The starting design is a nanobody set against the archaeal 30S ribosomal protein S24e.

Target sequence: MSLVDSKLVENKLVGRREVIAKISFTKPITRDEAKQLIAAHLNVDPARVVVRKIVYRTGSRLVDVYANVYNRVEDVKVFEPLYILVRNKLAERPKK

Starting nanobody: EVQLVESGGGLVQAGGSLRLSCVASGITVSLHNLAWYRQPPGNERDWVATIYNGVPDYADSVKGRFTVSRDNAKNTLYLQMNSLEPEDTATYYCWDMDDDIWGQGTLVTVSS

Here is the predicted structure of the unmutated complex.
Amino acid sequence: MSLVDSKLVENKLVGRREVIAKISFTKPITRDEAKQLIAAHLNVDPARVVVRKIVYRTGSRLVDVYANVYNRVEDVKVFEPLYILVRNKLAERPKK
Amino acid sequence: EVQLVESGGGLVQAGGSLRLSCVASGITVSLHNLAWYRQPPGNERDWVATIYNGVPDYADSVKGRFTVSRDNAKNTLYLQMNSLEPEDTATYYCWDMDDDIWGQGTLVTVSS
């Protein structure tokens, strides 16, 4: 898999970059694989990267990965909603 | 709570067919990216098939023999396996790629 393109918008109010990465793949990618690839591309600690959403493109082996890259790791749990933290394995699922 | 339950595994002779089911609860199958993986005895889990936004894709080793589909009314993902070979012997798992939730698996044994 490889990162083909990316767009970044800085959110100075929250201290994060909001990223849309276009990634090509040969087999399904995990959230962690997407996180690691984005972190490597931006030369940042993977702990600063939160994958929000992976959107698969019909008829291609391409995904658009929506991610937030925080300036500070401690801000991740402050600003990310619980369901995103759970999907990124940073919190446990709520029990019924 | 998100739960995936596979069924339909069993013993089948080479050249035979099986259909596996993955019944989902806590998600709507039509709204999620789902996959089939398999784990042969003594080996790692390996990709079999995915369905992305309703579009199927397959590993080369199963293309033309296996078909992934879904029944939205039953909230179920299927894997139709035809022309089975002994190397298809594995525990087959359903995976919700969005929530990173796996089912318990269903064993398929293909005898020669």
């Amino acid at each position: 898999m490889s990162l083909v393109d990316s767009k970044l918008v800085e959110n100075k109010l929250v201290g994060r970059r909001e990223v849309i990465a276009k990634i090509s793949f040969t087999k399904p990618i995990t959230r962690d694989e997407a996180k690691q690839l984005i972190a490597a591309h931006l030369n940042v600690d993977p702990a600063r990267v939160v994958v929000r959403k992976i959107v698969y493109r019909t008829g291609s082996r391409l995904v658009d990965v929506y991610a937030n890259v925080y300036n500070r790791v401690e801000d991740v749990k402050v600003f990310e909603p619980l369901y995103i933290l759970v999907r990124n394995k940073l919190a446990e699922r709520p029990k019924k | 709570e998100v739960q995936l339950v596979e069924s339909g595994g069993g013993l089948v002779q080479a050249g035979g067919s099986l259909r596996l089911s993955c019944v989902a609860s806590g998600i709507t199958v039509s709204l999620h990216n789902l996959a089939w993986y398999r784990q042969p005895p003594g080996n790692e889990r390996d990709w079999v098939a995915t369905i992305y936004n309703g579009v199927p894709d397959y590993a080369d080793s199963v293309k033309g023999r296996f078909t992934v589909s879904r029944d939205n009314a039953k909230n179920t993902l299927y894997l139709q396996m035809n022309s089975l070979e002994p190397e298809d012997t594995a525990t087959y798992y359903c995976w919700d790629m969005d929530d990173d939730i796996w089912g318990q698996g269903t064993l398929v044994t293909v005898s020669s």

Residues are numbered sequentially along each chain, not by an antibody scheme. The structures and the direction of every change in binding are computed predictions, unconfirmed by measurement.

The binder's Trp47, Thr50, Tyr52, Trp95 and Met97 cover a patch formed by target Lys27, Pro28, Thr30 and Tyr56. To one side, binder Asp57 pairs with target Arg61, while aspartates 98 to 100 in CDR3 face target Arg31, Arg87, Lys89 and Arg93.

## Variant 1: N33T+Y52H+D100S

Binder Asn33 in CDR1 grazes target Ile54 and Tyr56, Tyr52 in CDR2 rests on the same tyrosine, and Asp100 forms a salt bridge with target Lys89. With these mutated, the design is less likely to bind, by the model. No reliable pose emerges to explain why, and the start remains the running best.

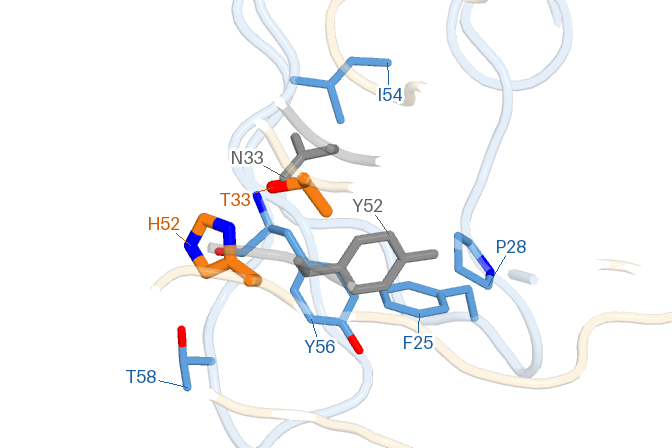
Y52H and N33T near target Ile54 and Tyr56, with old side chains gray, new ones orange and target residues blue. Here and below, any dashes link polar atoms that lie close in one sampled model; the text counts only contacts that most of the models share.

## Variant 2: H32Y+D57W+D98E

Binder His32 brushes target Arg87, Asp57 pairs with target Arg61, and the Asp98 backbone hydrogen-bonds to target Arg31 and Arg87. The model rates this variant less likely to bind than the start. Its placement is uncertain, though tryptophan cannot replace the charge of Asp57, which may contribute.

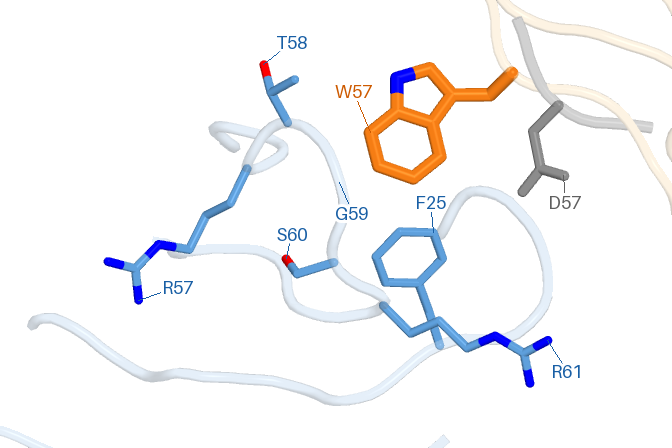
D57W beside target Phe25 and the stretch from Arg57 to Arg61.

## Variant 3: T50F+D99H+D100E

Binder Thr50 in CDR2 lies on target Pro28, Asp99 engages target Arg87 and Arg93, and Asp100 pairs with target Lys89. By the model, the variant is more likely to bind, and it becomes the running best.

Phe50 spans target Pro28 and Tyr56. Glu100 rests on target Thr30 and Arg31, bonding to both the backbone and the charged group of that arginine. His99 loses the salt bridge to target Arg87, and binder Ile101 leaves target Arg93. Broader nonpolar packing and the new glutamate anchor plausibly outweigh these losses.

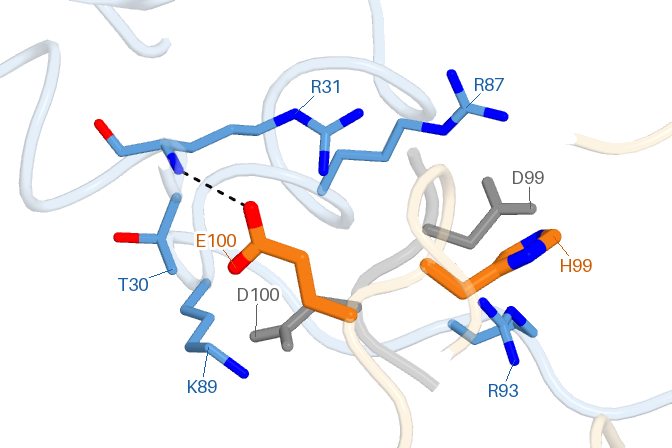
D100E and D99H among target Thr30, Arg31, Arg87, Lys89 and Arg93.

## Variant 4: Y52A

Binder Tyr52 now lies against target Val55 and Tyr56, hydrogen-bonding to the latter's backbone. With alanine there, the model finds binding more likely, and the mutation is carried forward. Ala52 still touches target Tyr56, binder Asn53 takes over the hydrogen bond, and Asp57 settles against target Arg61. Removing the ring may let CDR2 sit closer.

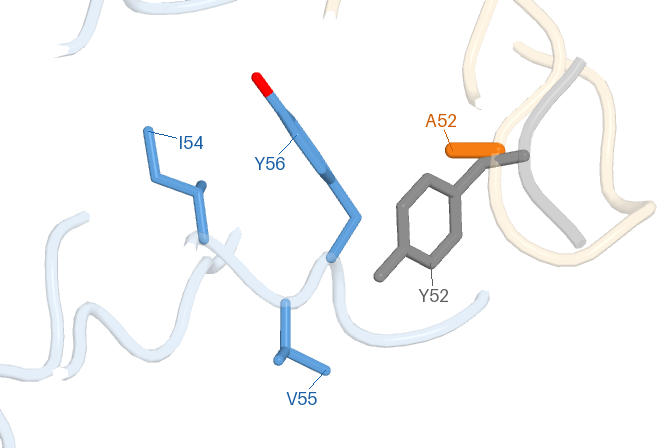
Y52A next to target Ile54, Val55 and Tyr56.

## Variant 5: F50Y+A52D+D98I

Binder Phe50 nestles among target Phe25, Pro28 and Tyr56, Ala52 meets that tyrosine, and the Asp98 backbone bonds to target Arg31. This variant is far less likely to bind than the running best, by the model, and has no dependable pose. A charge pressed against target Tyr56 is one possible cause, but it is not isolated here.

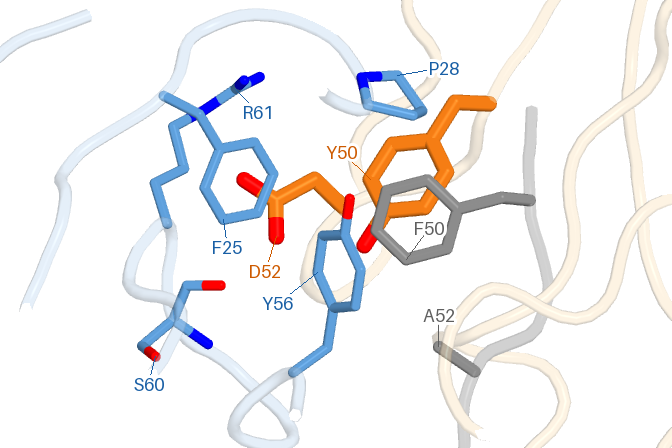
F50Y and A52D near target Phe25, Pro28, Tyr56 and Arg61.

## Variant 6: N33T+Y58I+D98E

Binder Asn33 skims target Tyr56, while the backbones of binder Tyr58 and Asp98 bond to target Arg61 and Arg31, respectively. Binding becomes far less likely in the model. Both backbone bonds survive, Thr33 makes no lasting contact, and Glu98 even adds a salt bridge to target Arg87, so the contacts do not explain so large a drop.

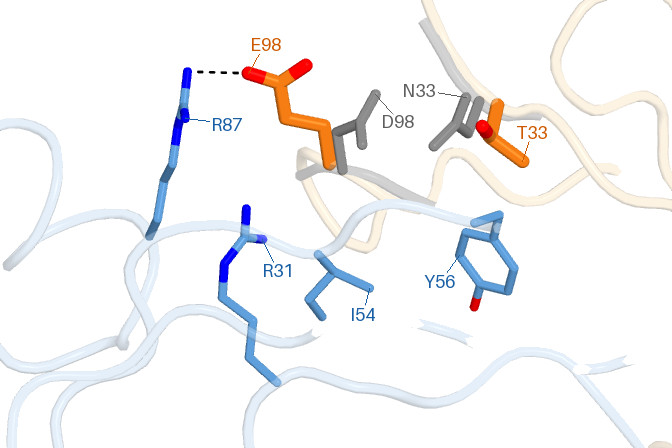
D98E and N33T with target Arg31, Ile54, Tyr56 and Arg87.

## Variant 7: F50T+H99D+E100D

Binder Phe50 occupies the patch around target Pro28, His99 lightly meets nearby target arginines, and Glu100 holds target Thr30 and the Arg31 backbone. Restoring their starting residues makes the design far less likely to bind, by the model. Thr50 scarcely reaches the proline, while the aspartates return to target Arg87 and Lys89. Those salt bridges appear a poor exchange for the contacts surrendered.

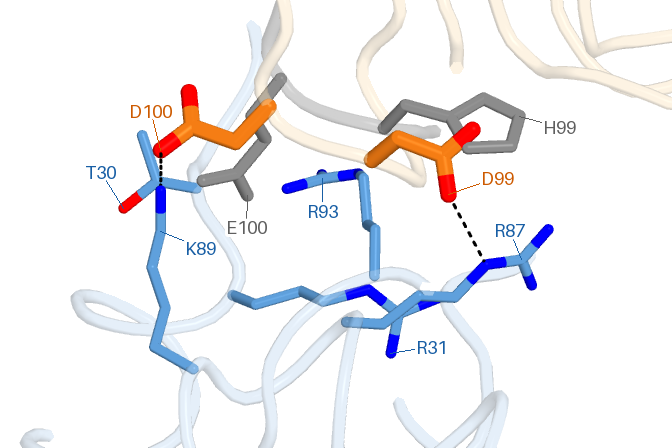
E100D and H99D among target Thr30, Arg31, Arg87, Lys89 and Arg93.

## Variant 8: N53D+Y58S+D98N

Binder Asn53 hydrogen-bonds to the backbone of target Tyr56, and binder Tyr58 and Asp98 use their own backbones to hold target Arg61 and Arg31. The model judges the variant far less likely to bind and cannot place it with confidence. Aspartate lacks asparagine's side-chain hydrogen-bond donor, which could matter at position 53, but the cause is unresolved.

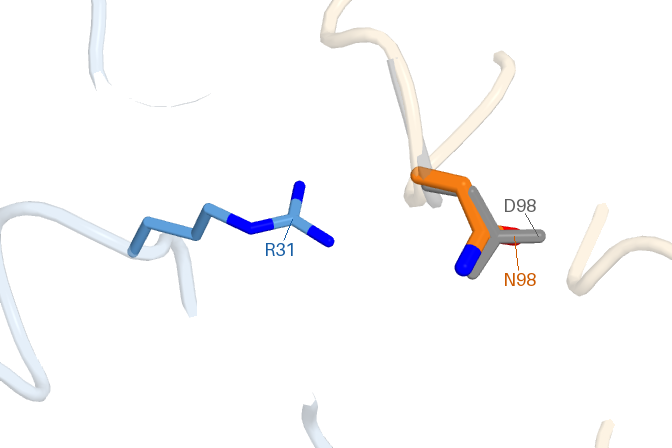
D98N near target Arg31, with the variant laid onto the earlier design's pose.

## Variant 9: F50D

The ring of binder Phe50 contacts target Phe25, Pro28 and Tyr56. With aspartate in its place, the design is far less likely to bind, by the model, and finds no convincing pose. A short carboxylate probably both loses the packing and has to shed water beside a largely nonpolar surface.

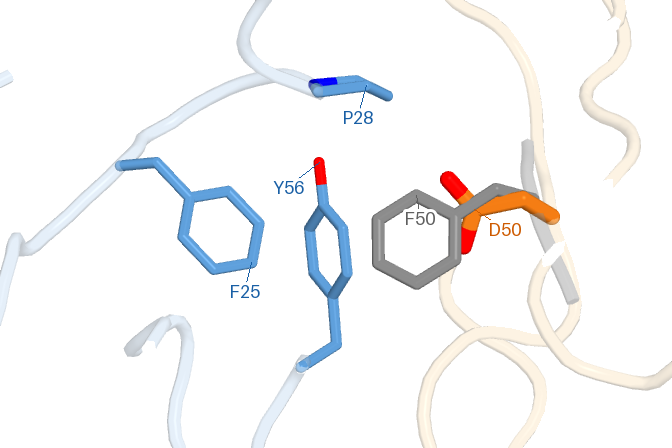
F50D laid onto the earlier design's pose, beside target Phe25, Pro28 and Tyr56.

## Variant 10: F50M+V55A+D98S

Binder Phe50 sits in the same patch, binder Val55 leans on target Thr58, and the Asp98 backbone bonds to target Arg31. By the model, this variant is about as likely to bind as the running best, which stays in place. Each replacement keeps its predecessor's partners, suggesting that methionine's flexible nonpolar chain can stand in for the ring.

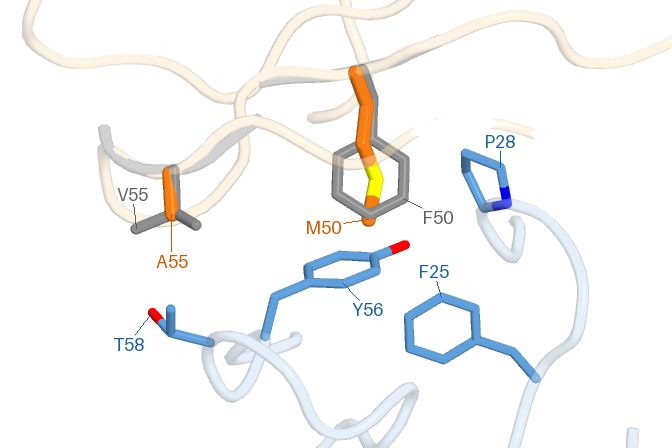
F50M and V55A against target Phe25, Pro28, Tyr56 and Thr58.

## Variant 11: F50Y

This mutation adds a hydroxyl to the binder ring that touches target Phe25, Pro28 and Tyr56. The modelled likelihood of binding is essentially unchanged, and Phe50 is retained. Tyr50 keeps target Phe25 and Pro28, though not Tyr56, which seems to be enough. The drop in variant 5 therefore probably involves its other mutations.

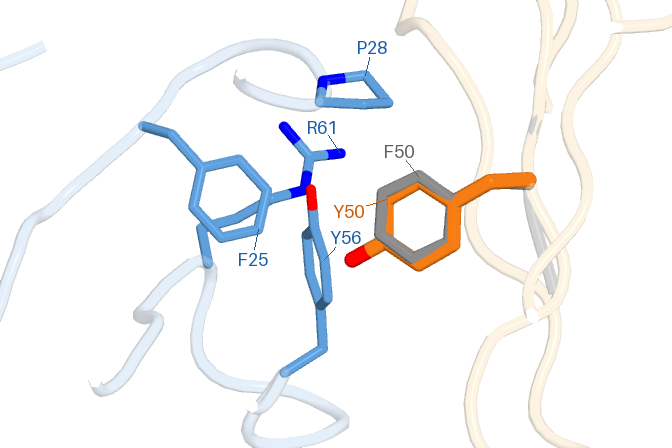
F50Y with target Phe25, Pro28, Tyr56 and Arg61.

## Variant 12: N33L+W95M+M97V

Binder Asn33 grazes target Tyr56, Trp95 covers target Thr30, and Met97 spans target Pro28 and Tyr56. The model makes this variant far less likely to bind.

Leu33 gains packing against the tyrosine, but Met95 loses steady contact and Val97 reaches only the proline. Binder Asp98 and Glu100 both lose their hydrogen bonds to target Arg31, and Glu100 pairs with target Lys89. The larger side chains may help hold CDR3 in position.

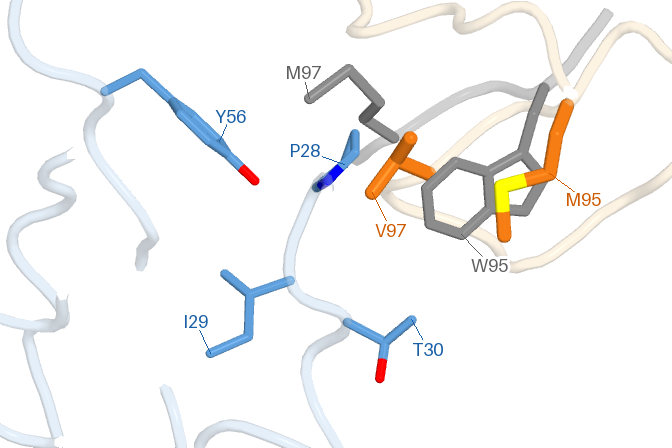
M97V and W95M beside target Pro28, Ile29, Thr30 and Tyr56.

## Variant 13: N33F+D98Q+E100L

Binder Asn33 lies at the edge of target Tyr56, while Asp98 and Glu100 hydrogen-bond to target Arg31. Here binding is far less likely, by the model, and no trustworthy pose results. Leucine's side chain cannot accept the hydrogen bond that glutamate does, although the other mutations may share the cost.

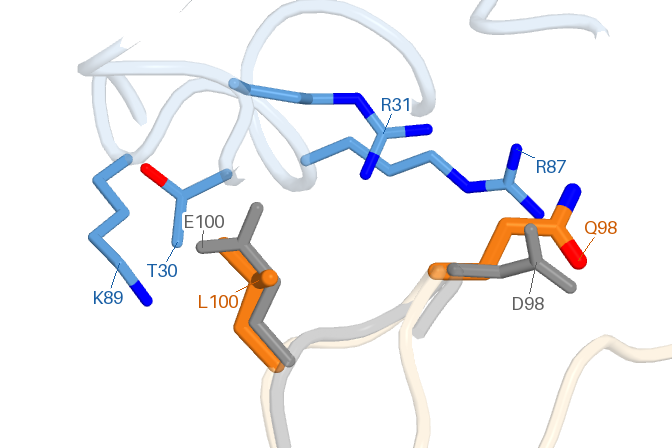
E100L and D98Q laid onto the earlier design's pose, near target Thr30, Arg31, Arg87 and Lys89.

## Variant 14: L31S+N53M+D98Y

Binder Leu31 has no persistent target contact, Asn53 bonds to the backbone of target Tyr56, and the Asp98 backbone bonds to target Arg31. The variant is more likely to bind, by the model, and becomes the running best.

Tyr98 preserves the backbone bond and lies against target Arg87, on a helix. Ser31 stays clear of the target, and Met53 gives up the hydrogen bond, only brushing target Tyr56 and Thr58. Aromatic rings pack well against arginine, making Tyr98 a plausible contributor.

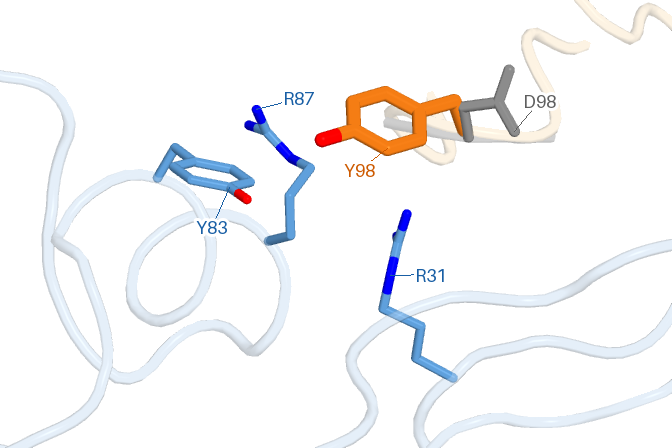
D98Y near target Arg31, Tyr83 and Arg87.

## Variant 15: E100D

Binder Glu100 rests on target Thr30 and holds target Arg31 through a backbone hydrogen bond and a salt bridge. Shortening it by one methylene leaves the design far less likely to bind, by the model. Asp100 pairs with target Lys89 instead, and binder Tyr98 trades its backbone bond to target Arg31 for a hydrogen bond to target Arg87. Since the charge is unchanged, reach appears decisive.

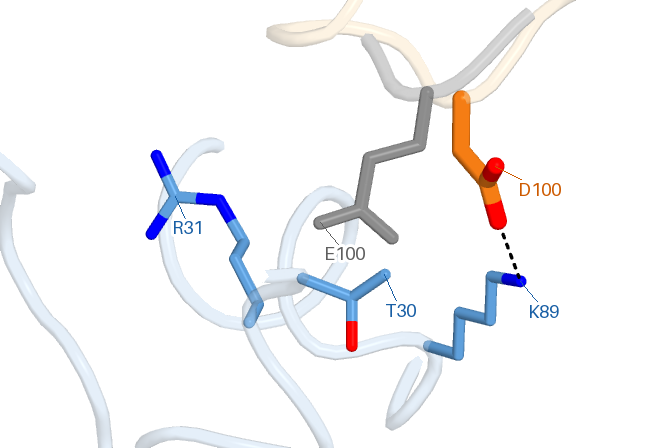
E100D with target Thr30, Arg31 and Lys89.

## Variant 16: A52S

The methyl group of binder Ala52 sits against target Tyr56. The model finds the serine variant less likely to bind, so alanine stays. Ser52 makes only glancing contact, perhaps because its hydroxyl suits the aromatic surface less well.

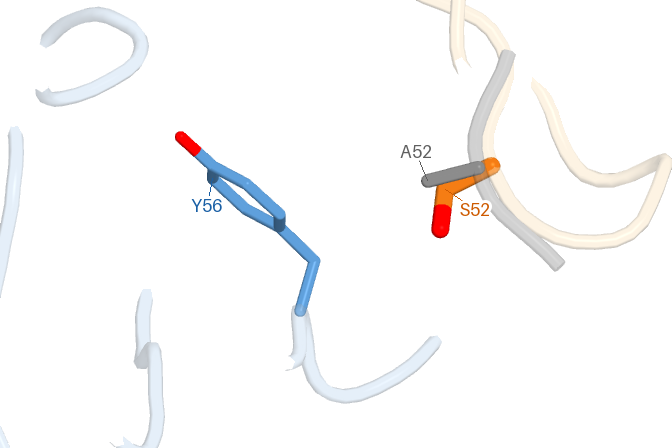
A52S beside target Tyr56.

## Variant 17: Y98S

Binder Tyr98 lies against target Arg87 while its backbone bonds to target Arg31. With serine, binding is less likely, by the model, and the running best stands. The backbone bond persists and binder Glu100 gains packing on target Arg31, but contact with target Arg87 disappears. This supports a contribution from the ring itself.

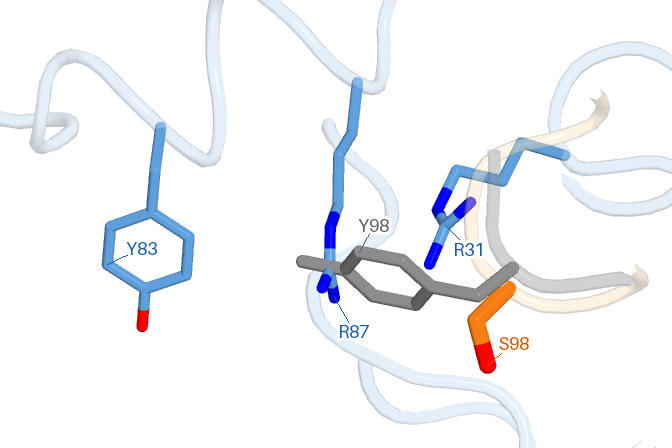
Y98S near target Arg31, Tyr83 and Arg87.

## What the predictions favor

The best design overall is variant 14, which carries L31S+T50F+Y52A+N53M+D98Y+D99H+D100E. By the model it is far more likely to bind than the start, and its interface is predicted with moderate confidence.

Final nanobody: EVQLVESGGGLVQAGGSLRLSCVASGITVSSHNLAWYRQPPGNERDWVAFIAMGVPDYADSVKGRFTVSRDNAKNTLYLQMNSLEPEDTATYYCWDMYHEIWGQGTLVTVSS

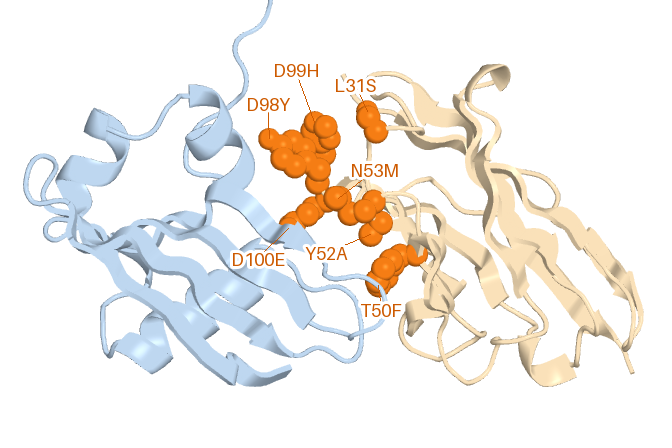
The whole final complex, with the target pale blue, the binder pale orange and side chains that differ from the start as orange spheres.

Against target Phe25, Pro28 and Tyr56, the predictions favor a large, mostly nonpolar side chain at binder position 50 (phenylalanine, with tyrosine and apparently methionine tolerated) beside a small nonpolar one at 52. At target Thr30 and Arg31, they favor glutamate at binder position 100, long enough to reach the backbone and the charge. Binder position 98 holds the same arginine through its backbone, and a tyrosine there adds packing on target Arg87.

Binder Trp47, Trp95 and Met97 supply further packing, and Asp57 pairs with target Arg61, though none is tested alone. The predictions argue against aspartate at binder position 50, bulk or polarity at 52, and a shorter acid at 100. Salt bridges to target Arg87 or Lys89 do not appear to compensate for losing the nonpolar patch or the hold on target Arg31.